# Side-chain replacements in a nanobody against SpoVG

A phenylalanine on one of the target's helices lies at the heart of the site considered here, on the putative septation protein SpoVG. The binder is a nanobody (VHH). Every structure and binding effect below is a computational prediction, not a measurement.

Target sequence: MDITDIRIKKVESKNSGSKLLAYVAVTFDNCLVLHNIRVIKGQKGVFIAMPNRRTRVGEYKDIVHPISQDFRKTLQTSIFKEYVRENPADLELELDF

Starting binder: QVQLQESGGGLVQPGGSLRLSCAASGSISSDTFLGWYRQDPGKGRELVALIISEEYIYYAGSVKGRFTISRDNAKNTVYLEMSSLKPEDTAVYYCNALVISPNGLVTSFWGQGTQVTVSS

Computed backbone of the complex, before any changes:
């Protein structure tokens, strides 16, 4: 299963702390698009979050996620690589710990 | 987890050259993003060059064409070849590593910095 396109939509925010940096759409094998992947700055660093929904008991559950560790790493690395390629200046701001 | 040690800084005349080295150790892989930042006193750090895998290299506009970043994975070392140096290149240069964990967390590690001074 090959990643064939990644589209980043950056979100501008003035708030510090945990915040949403971007929405991501990933196309697989030129035939399937996964929307609403998010790039999030958390307190421990930047994180790639899969699309989720809120359950009846208030928990958040992923509706799509990688099931192999190798593919999870490939997906997350590919998304972050594309984010950095399009937004290199964000490395100066978002990674200042 | 990750330790970075810079070397190669110093005093040089305008137009001169320097090579910075950064030896990395600890939890590092070929997927680790390695880069060089620089900082003047009282200012934020500027991204100078970034190498992500063998296929992606970024340079700041102010150094493009004069600086070359490279990586030796066998030695876990990143280099910055600096040529045609100008007084405005004077700064402390920091090595940086971005490590992506299996759970997707990106963590940043910094070296202690090496001074580069370009003066006539």
């Amino acid at each position: 299963m090959d990643i064939t396109d990644i589209r980043i939509k950056k979100v501008e925010s003035k708030n510090s702390g945990s915040k949403l940096l971007a929405y991501v759409a990933v196309t697989f094998d030129n035939c399937l698009v996964l929307h609403n992947i998010r790039v999030i700055k958390g307190q421990k660093g930047v994180f790639i979050a899969m699309p989720n929904r809120r359950t009846r008991v208030g928990e958040y559950k992923d509706i799509v996620h990688p099931i192999s560790q190798d593919f999870r790493k490939t997906l997350q690395t590919s998304i972050f690589k594309e984010y950095v390629r399009e937004n290199p200046a964000d490395l100066e701001l978002e990674l200042d710990f | 987890q990750v330790q970075l040690q810079e070397s190669g800084g110093g005093l040089v005349q305008p137009g001169g050259s320097l090579r910075l080295s950064c030896a990395a150790s600890g939890s590092i892989s070929s997927d680790t993003f390695l880069g060089w930042y620089r900082q003047d006193p009282g200012k934020g750090r500027e991204l100078v060059a970034l190498i992500i895998s063998e296929e992606y290299i970024y340079y700041a506009g102010s150094v493009k064409g004069r600086f070359t970043i490279s990586r030796d994975n066998a030695k876990n070392t990143v280099y910055l070849e600096m040529s045609s140096l100008k007084p405005e290149d004077t700064a402390v240069y920091y090595c940086n590593a971005l490590v992506i964990s299996p759970n997707g967390l990106v963590t940043s590690f910094w070296g202690q910095g090496t001074q580069v001074t370009v003066s006539s």

Numbering is sequential along each chain, not by an antibody scheme. Initially, binder F33, L98, I100 and V106 surround that phenylalanine, target F80. Replacements are always in the binder, and each trial modifies and is compared with the running best.

## Trial 1: G104Y/V106T/S108D

In short, G104Y/V106T/S108D is predicted to bind far worse and is dropped. In CDR3, V106 lies against target V46 and F80, S108 meets target F97, and G104 grazes the surface. The variant has no reliable placement. Added bulk at 104 or polarity beside hydrophobic residues could be responsible.

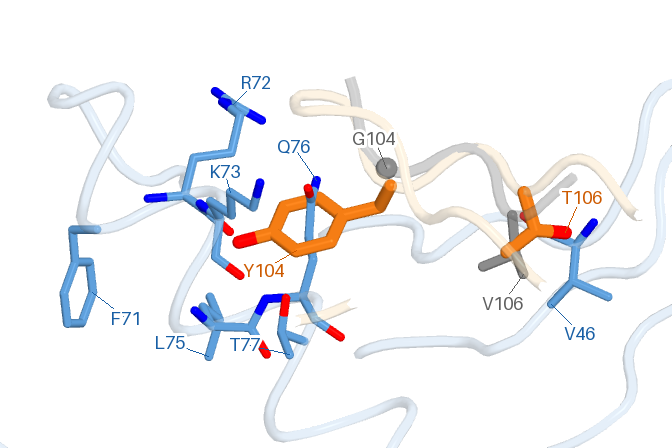
G104Y and V106T laid onto the earlier pose near target V46, K73 and Q76, with old side chains gray, new ones orange and target residues blue. Each close-up shows one of several predicted models, with close polar atoms joined by dashes; the text counts only contacts that most of the models share.

## Trial 2: I100T

Predicted binding after I100T is weaker, so isoleucine stays. This CDR3 residue rests on target T77 and F80, whereas the threonine variant cannot be confidently positioned. A smaller, more polar side chain probably covers the aromatic ring poorly.

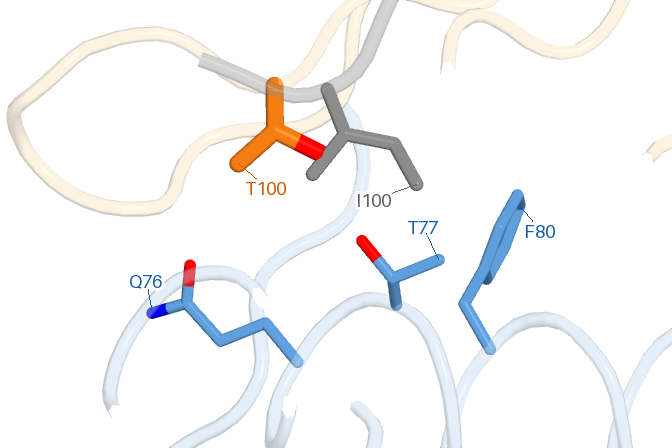
I100T beside target Q76, T77 and F80.

## Trial 3: T107A/S108I

The T107A/S108I variant's computed affinity falls sharply, and it is discarded. In CDR3, T107 has no lasting target contact and S108 touches target F97. No dependable complex emerges, leaving the cause unresolved.

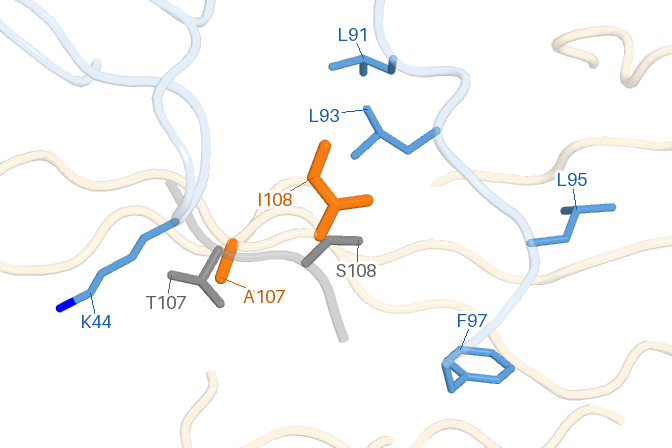
S108I and T107A near target L91, L95 and F97.

## Trial 4: P102L

With P102L, predicted binding goes up, and this becomes the running best. The CDR3 proline only skims target Q69, R72 and Q76. Leucine settles against Q69 and hydrogen-bonds to Q76 through its backbone, plausibly because it reaches further and frees the amide that proline's ring blocks. Binder I100 also gains target Q76, although binder D31 loses its salt bridge to target K73.

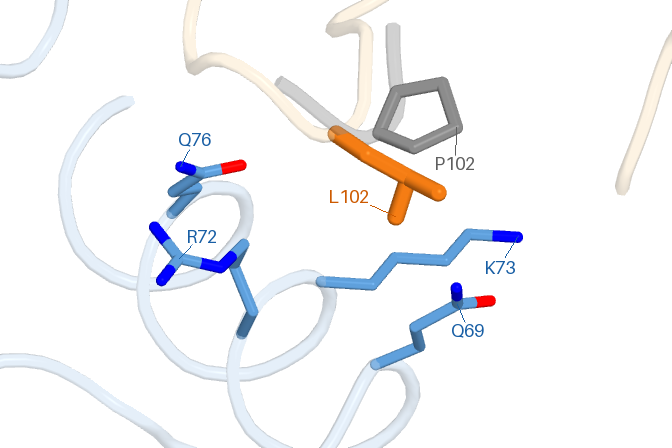
P102L beside target Q69, R72, K73 and Q76.

## Trial 5: I52V/L98F/I100F

In simulations, I52V/L98F/I100F is predicted to bind much less favorably than the running best and is dropped. CDR2 residue I52 contacts target K81, while L98 and I100 in CDR3 share target F80. Without a trustworthy pose for the variant, no single replacement can be blamed.

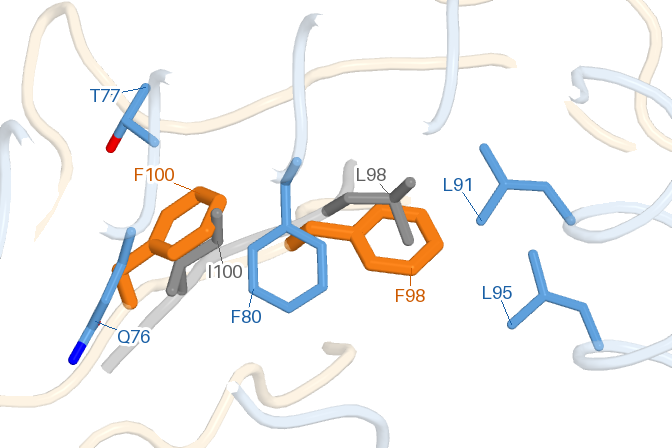
I100F and L98F near target Q76, F80 and L91.

## Trial 6: L98F/I100F/S101E

L98F/I100F/S101E is expected to make a far looser binder and is not kept. Both residues on target F80 again become aromatic, and S101, which brushes target Q76, becomes charged. Placement is again uncertain. The paired rings may be hard to accommodate in this background.

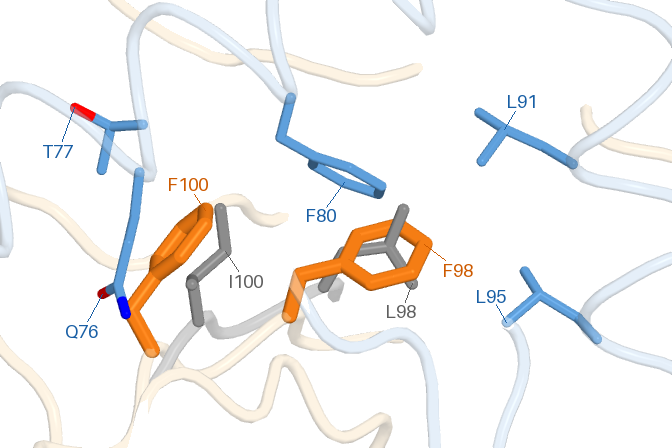
I100F and L98F near target T77, F80 and L95.

## Trial 7: S29G/S53T/L98E

The prediction for S29G/S53T/L98E is much worse binding, so it is set aside. S29 in CDR1 and S53 in CDR2 hardly reach target K73 and K81, respectively, while L98 adjoins target F80. The variant finds no convincing pose. A carboxylate against that ring is a plausible but unisolated cause.

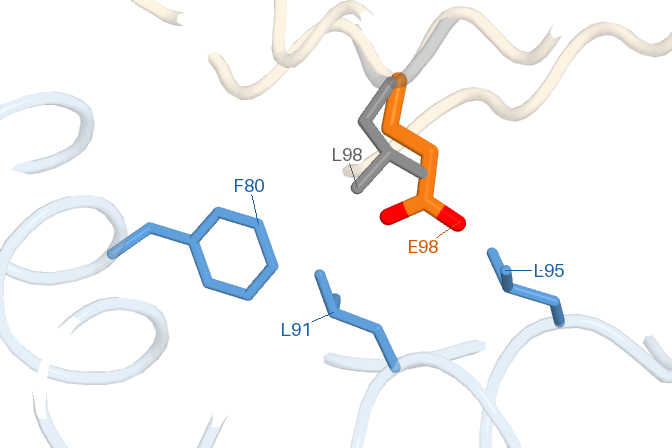
L98E laid onto the earlier pose near target F80, L91 and L95.

## Trial 8: F33P/Y56L/Y58E

Modelled binding after F33P/Y56L/Y58E is far weaker, and the running best stands. F33 in CDR1 covers target F80, K81 and V84. In CDR2, Y56 contacts target K81 and R85, hydrogen-bonding to the latter's backbone, and Y58 rests on target P88. Removing these rings together may strip too much packing surface, and no reliable complex remains.

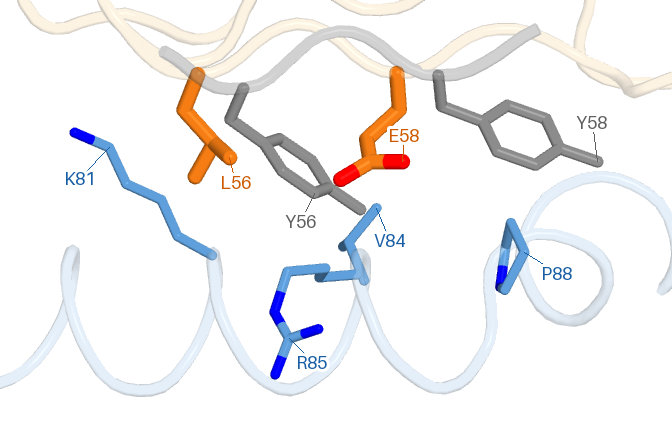
Y56L and Y58E near target K81, R85 and P88.

## Trial 9: L102T

The L102T variant's predicted affinity decreases, so leucine stays. Threonine, like the original proline, only skims target Q69, R72 and Q76, and binder G104 trades its backbone hydrogen bond with target I48 for one to Q76. Since threonine also has a free amide, leucine's longer nonpolar side chain better explains its advantage.

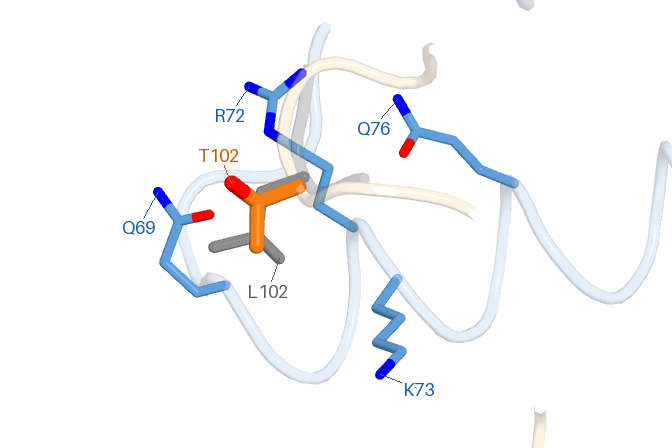
L102T beside target Q69, R72 and Q76.

## Trial 10: F33Y/Y56R/G104A

With F33Y/Y56R/G104A, computed binding drops steeply, and the variant is discarded. F33 faces target F80 and V84, Y56 lies along target K81 and R85, and G104 pairs its backbone with target I48. The new pose is indeterminate. Charge repulsion at 56 or lost glycine flexibility could contribute.

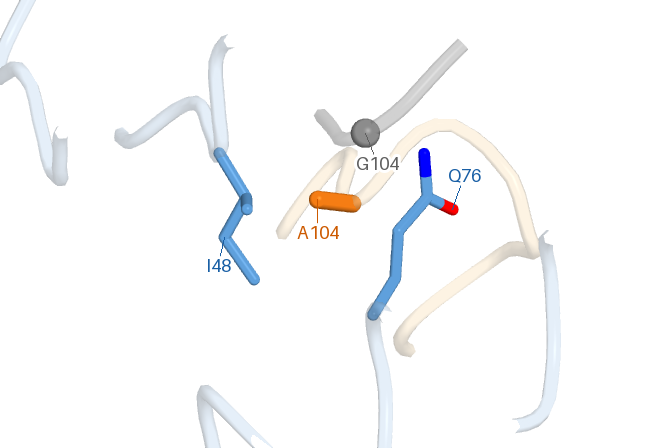
G104A laid onto the earlier pose beside target I48 and Q76.

## Trial 11: F33I/I52V/T107L

In simulations, F33I/I52V/T107L is predicted to bind more favorably and becomes the running best. I33 keeps target F80 and K81 but gives up V84, V52 adds a backbone hydrogen bond to K81, and L107, like T107, makes no steady contact. Binder S30 also bonds to target K81, and framework R45 forms a salt bridge with target D96. The Q76 hydrogen bond passes from binder L102 to G104, and L102 leaves target Q69. Smaller side chains may let the helix seat better, but credit belongs to the set.

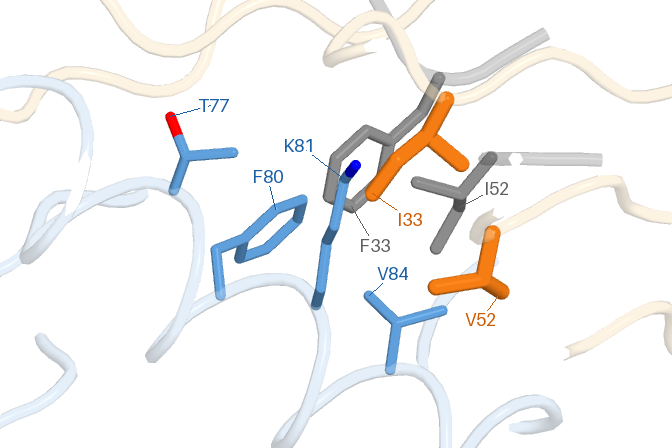
F33I and I52V near target F80, K81 and V84.

## Trial 12: L98F

L98F is expected to loosen binding and is not kept. The ring retains leucine's contacts with target F80 and L91 and adds L95, while framework W110 reaches target F97. However, binder Y37 loses target L91 and the R45 salt bridge disappears, which may offset those gains.

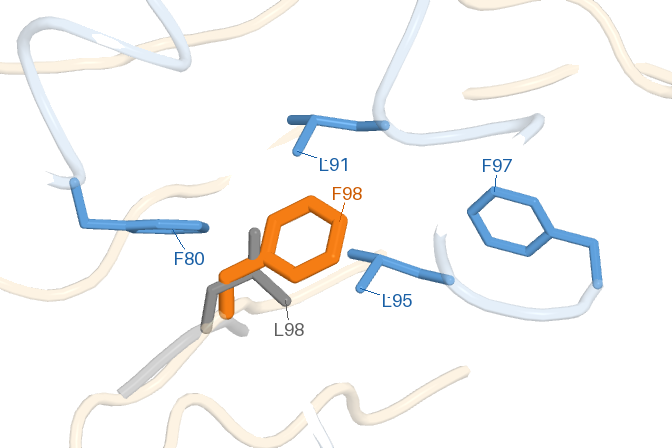
L98F among target F80, L91, L95 and F97.

## Trial 13: I100F/V106I

In brief, I100F/V106I is predicted to bind better, and it is carried forward. F100 extends isoleucine's contacts with target Q76 and F80 to T77 and K81. I106 keeps the backbone pairing with target V46 and adds Q76. Broader coverage of the helix appears to outweigh the loss of the hydrogen bonds from binder S30 and V52 to target K81.

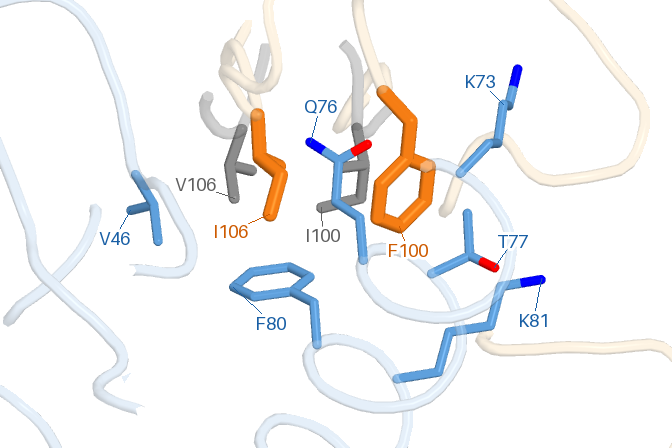
I100F and V106I near target V46, Q76, T77, F80 and K81.

## Trial 14: L98F

Predicted binding after L98F is now about the same, so leucine stays. Both side chains touch target F80 and L91, while framework Y37 and L47 lose target L91 and E92, respectively. The contrast with trial 12 suggests that the ring's effect depends on its background.

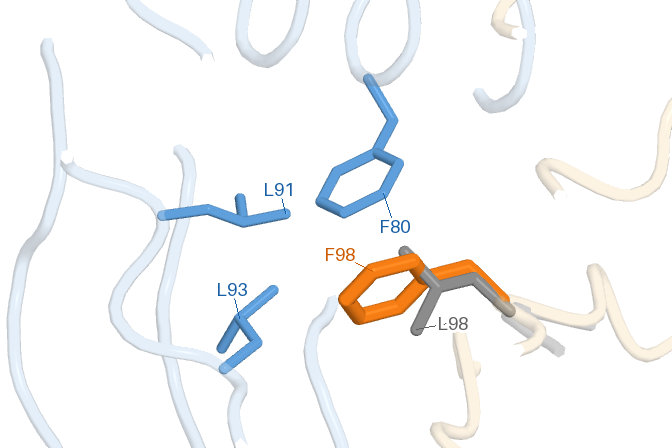
L98F near target F80, L91 and L93.

## Trial 15: F100I/L105Y/S108K

The F100I/L105Y/S108K variant's modelled affinity declines, and it is dropped. I100 gives up target F80 and K81. In CDR3, Y105 adds target K44 to leucine's G45 and F47, and K108 still meets target F97. Reduced coverage of F80 is a plausible cause, though not isolated here.

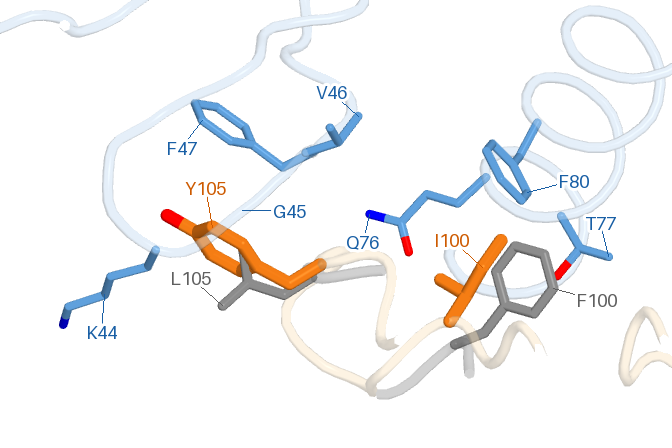
F100I and L105Y near target K44, F47, Q76 and F80.

## Trial 16: I106V

With I106V, predicted binding essentially stays put, and isoleucine is retained. Valine loses target Q76 but preserves the backbone bond to V46 and the packing against V46 and F80. The extra carbon seems dispensable, pointing to I100F as the source of the gain in trial 13.

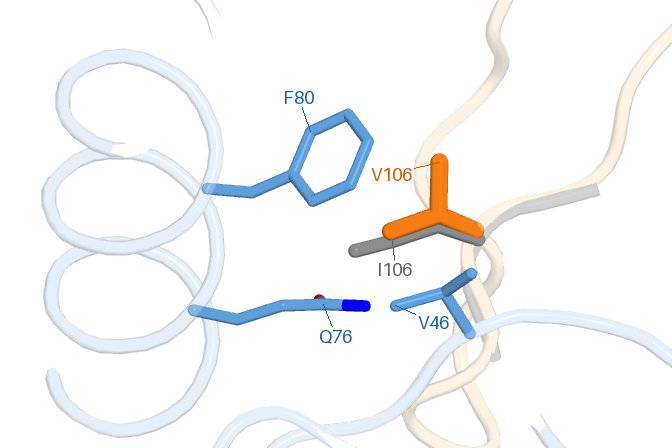
I106V beside target V46, Q76 and F80.

## Trial 17: L98F/S101E/N103S

In simulations, L98F/S101E/N103S is predicted to bind more favorably and becomes the running best. F98 now reaches target L95 and F97 as well as F80 and L91. Binder Y37 and W110 join it at F97, while Y37 leaves target L91 and binder L47 leaves target E92. Position 101 still only grazes target Q76, and 103 has no steady contact. Because L98F alone was neutral, these CDR3 replacements may help indirectly, perhaps through loop shape.

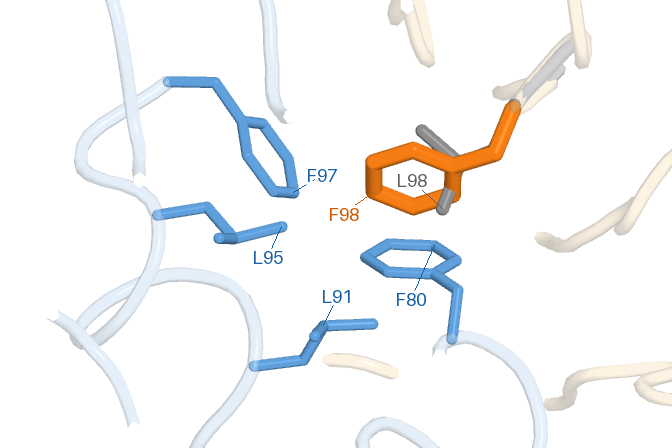
L98F among target F80, L91, L95 and F97.

## Trial 18: S30W/F98L/E101L

S30W/F98L/E101L is expected to make a looser binder and is discarded. W30 in CDR1 and L101 remain as peripheral as the residues they replace. L98 keeps target F80 and F97 but loses L91 and L95, binder Y37 and W110 release F97, and binder D31 trades its salt bridge with target K81 for a backbone hydrogen bond. Loosening of the hydrophobic cluster may explain the decline.

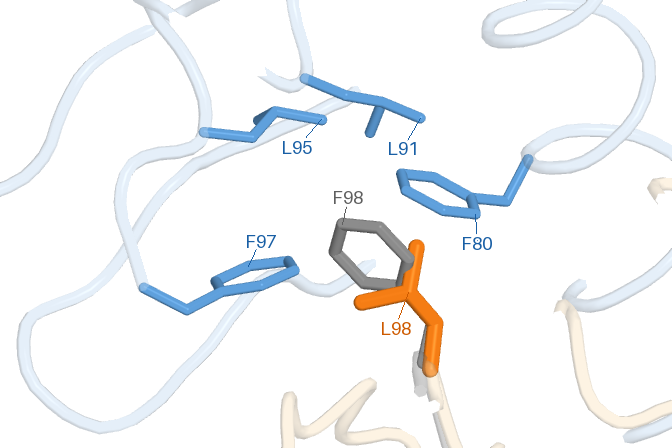
F98L near target F80, L91, L95 and F97.

## Trial 19: Y56W/Y58M/N96K

The computed outlook for Y56W/Y58M/N96K is far worse binding, and it is not kept. W56 still meets target R85, M58 adds R85 to tyrosine's contact with P88, and position 96 in CDR3 shifts from grazing target F97 to grazing L93. Binder Y37 and W110 lose target F97, and V52 loses target R85. These losses may contribute but do not clearly explain so large a drop.

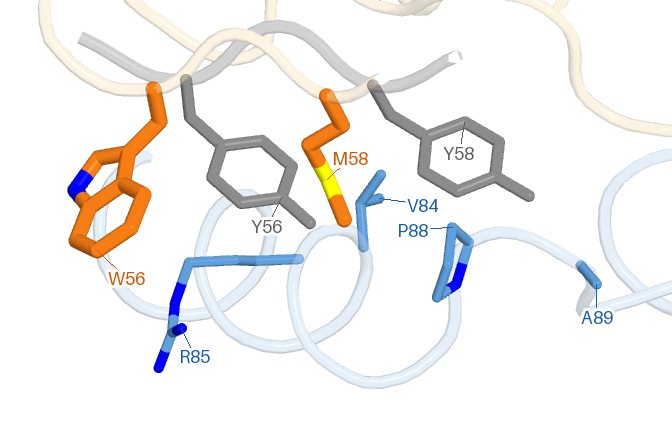
Y58M and Y56W near target V84, R85 and P88.

## The final design

The overall best comes from trial 17 and is predicted to bind far better than the start, with a confidently modelled interface. It carries F33I/I52V/L98F/I100F/S101E/P102L/N103S/V106I/T107L.

Final binder: QVQLQESGGGLVQPGGSLRLSCAASGSISSDTILGWYRQDPGKGRELVALIVSEEYIYYAGSVKGRFTISRDNAKNTVYLEMSSLKPEDTAVYYCNAFVFELSGLILSFWGQGTQVTVSS

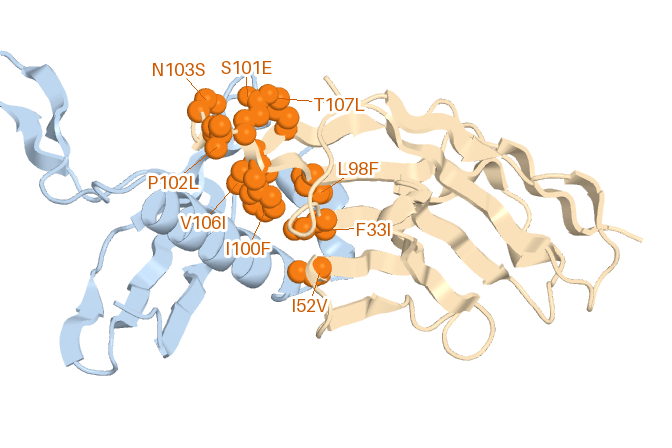
The whole final complex, with the target pale blue, the binder pale orange and side chains that differ from the start as orange spheres.

## What the target wants from a binder

The predictions favor hydrophobic enclosure of target F80 by binder positions 33, 98, 100 and 106. In the later designs, phenylalanine suits 100, and either valine or isoleucine serves at 106, whose backbone pairs with target V46. Phenylalanine at 98 joins framework Y37 and W110 around target F97, but is favored only together with S101E/N103S. Likewise, I33 and V52 near target K81 are supported only as a set with L107.

At the margins, the models prefer leucine at 102 to proline or threonine. The best design keeps binder G104 against target Q76, acidic D31 between target K73 and K81, and tyrosines at 56 and 58 on target R85 and P88.

The predictions argue against small polar or charged side chains facing F80. Every variant altering binder G104, Y56, Y58 or S108 also fares worse, although none of these is changed alone. Combinations deserve retesting as the background changes, since the replacements disfavored together in trial 6 all appear in the final design.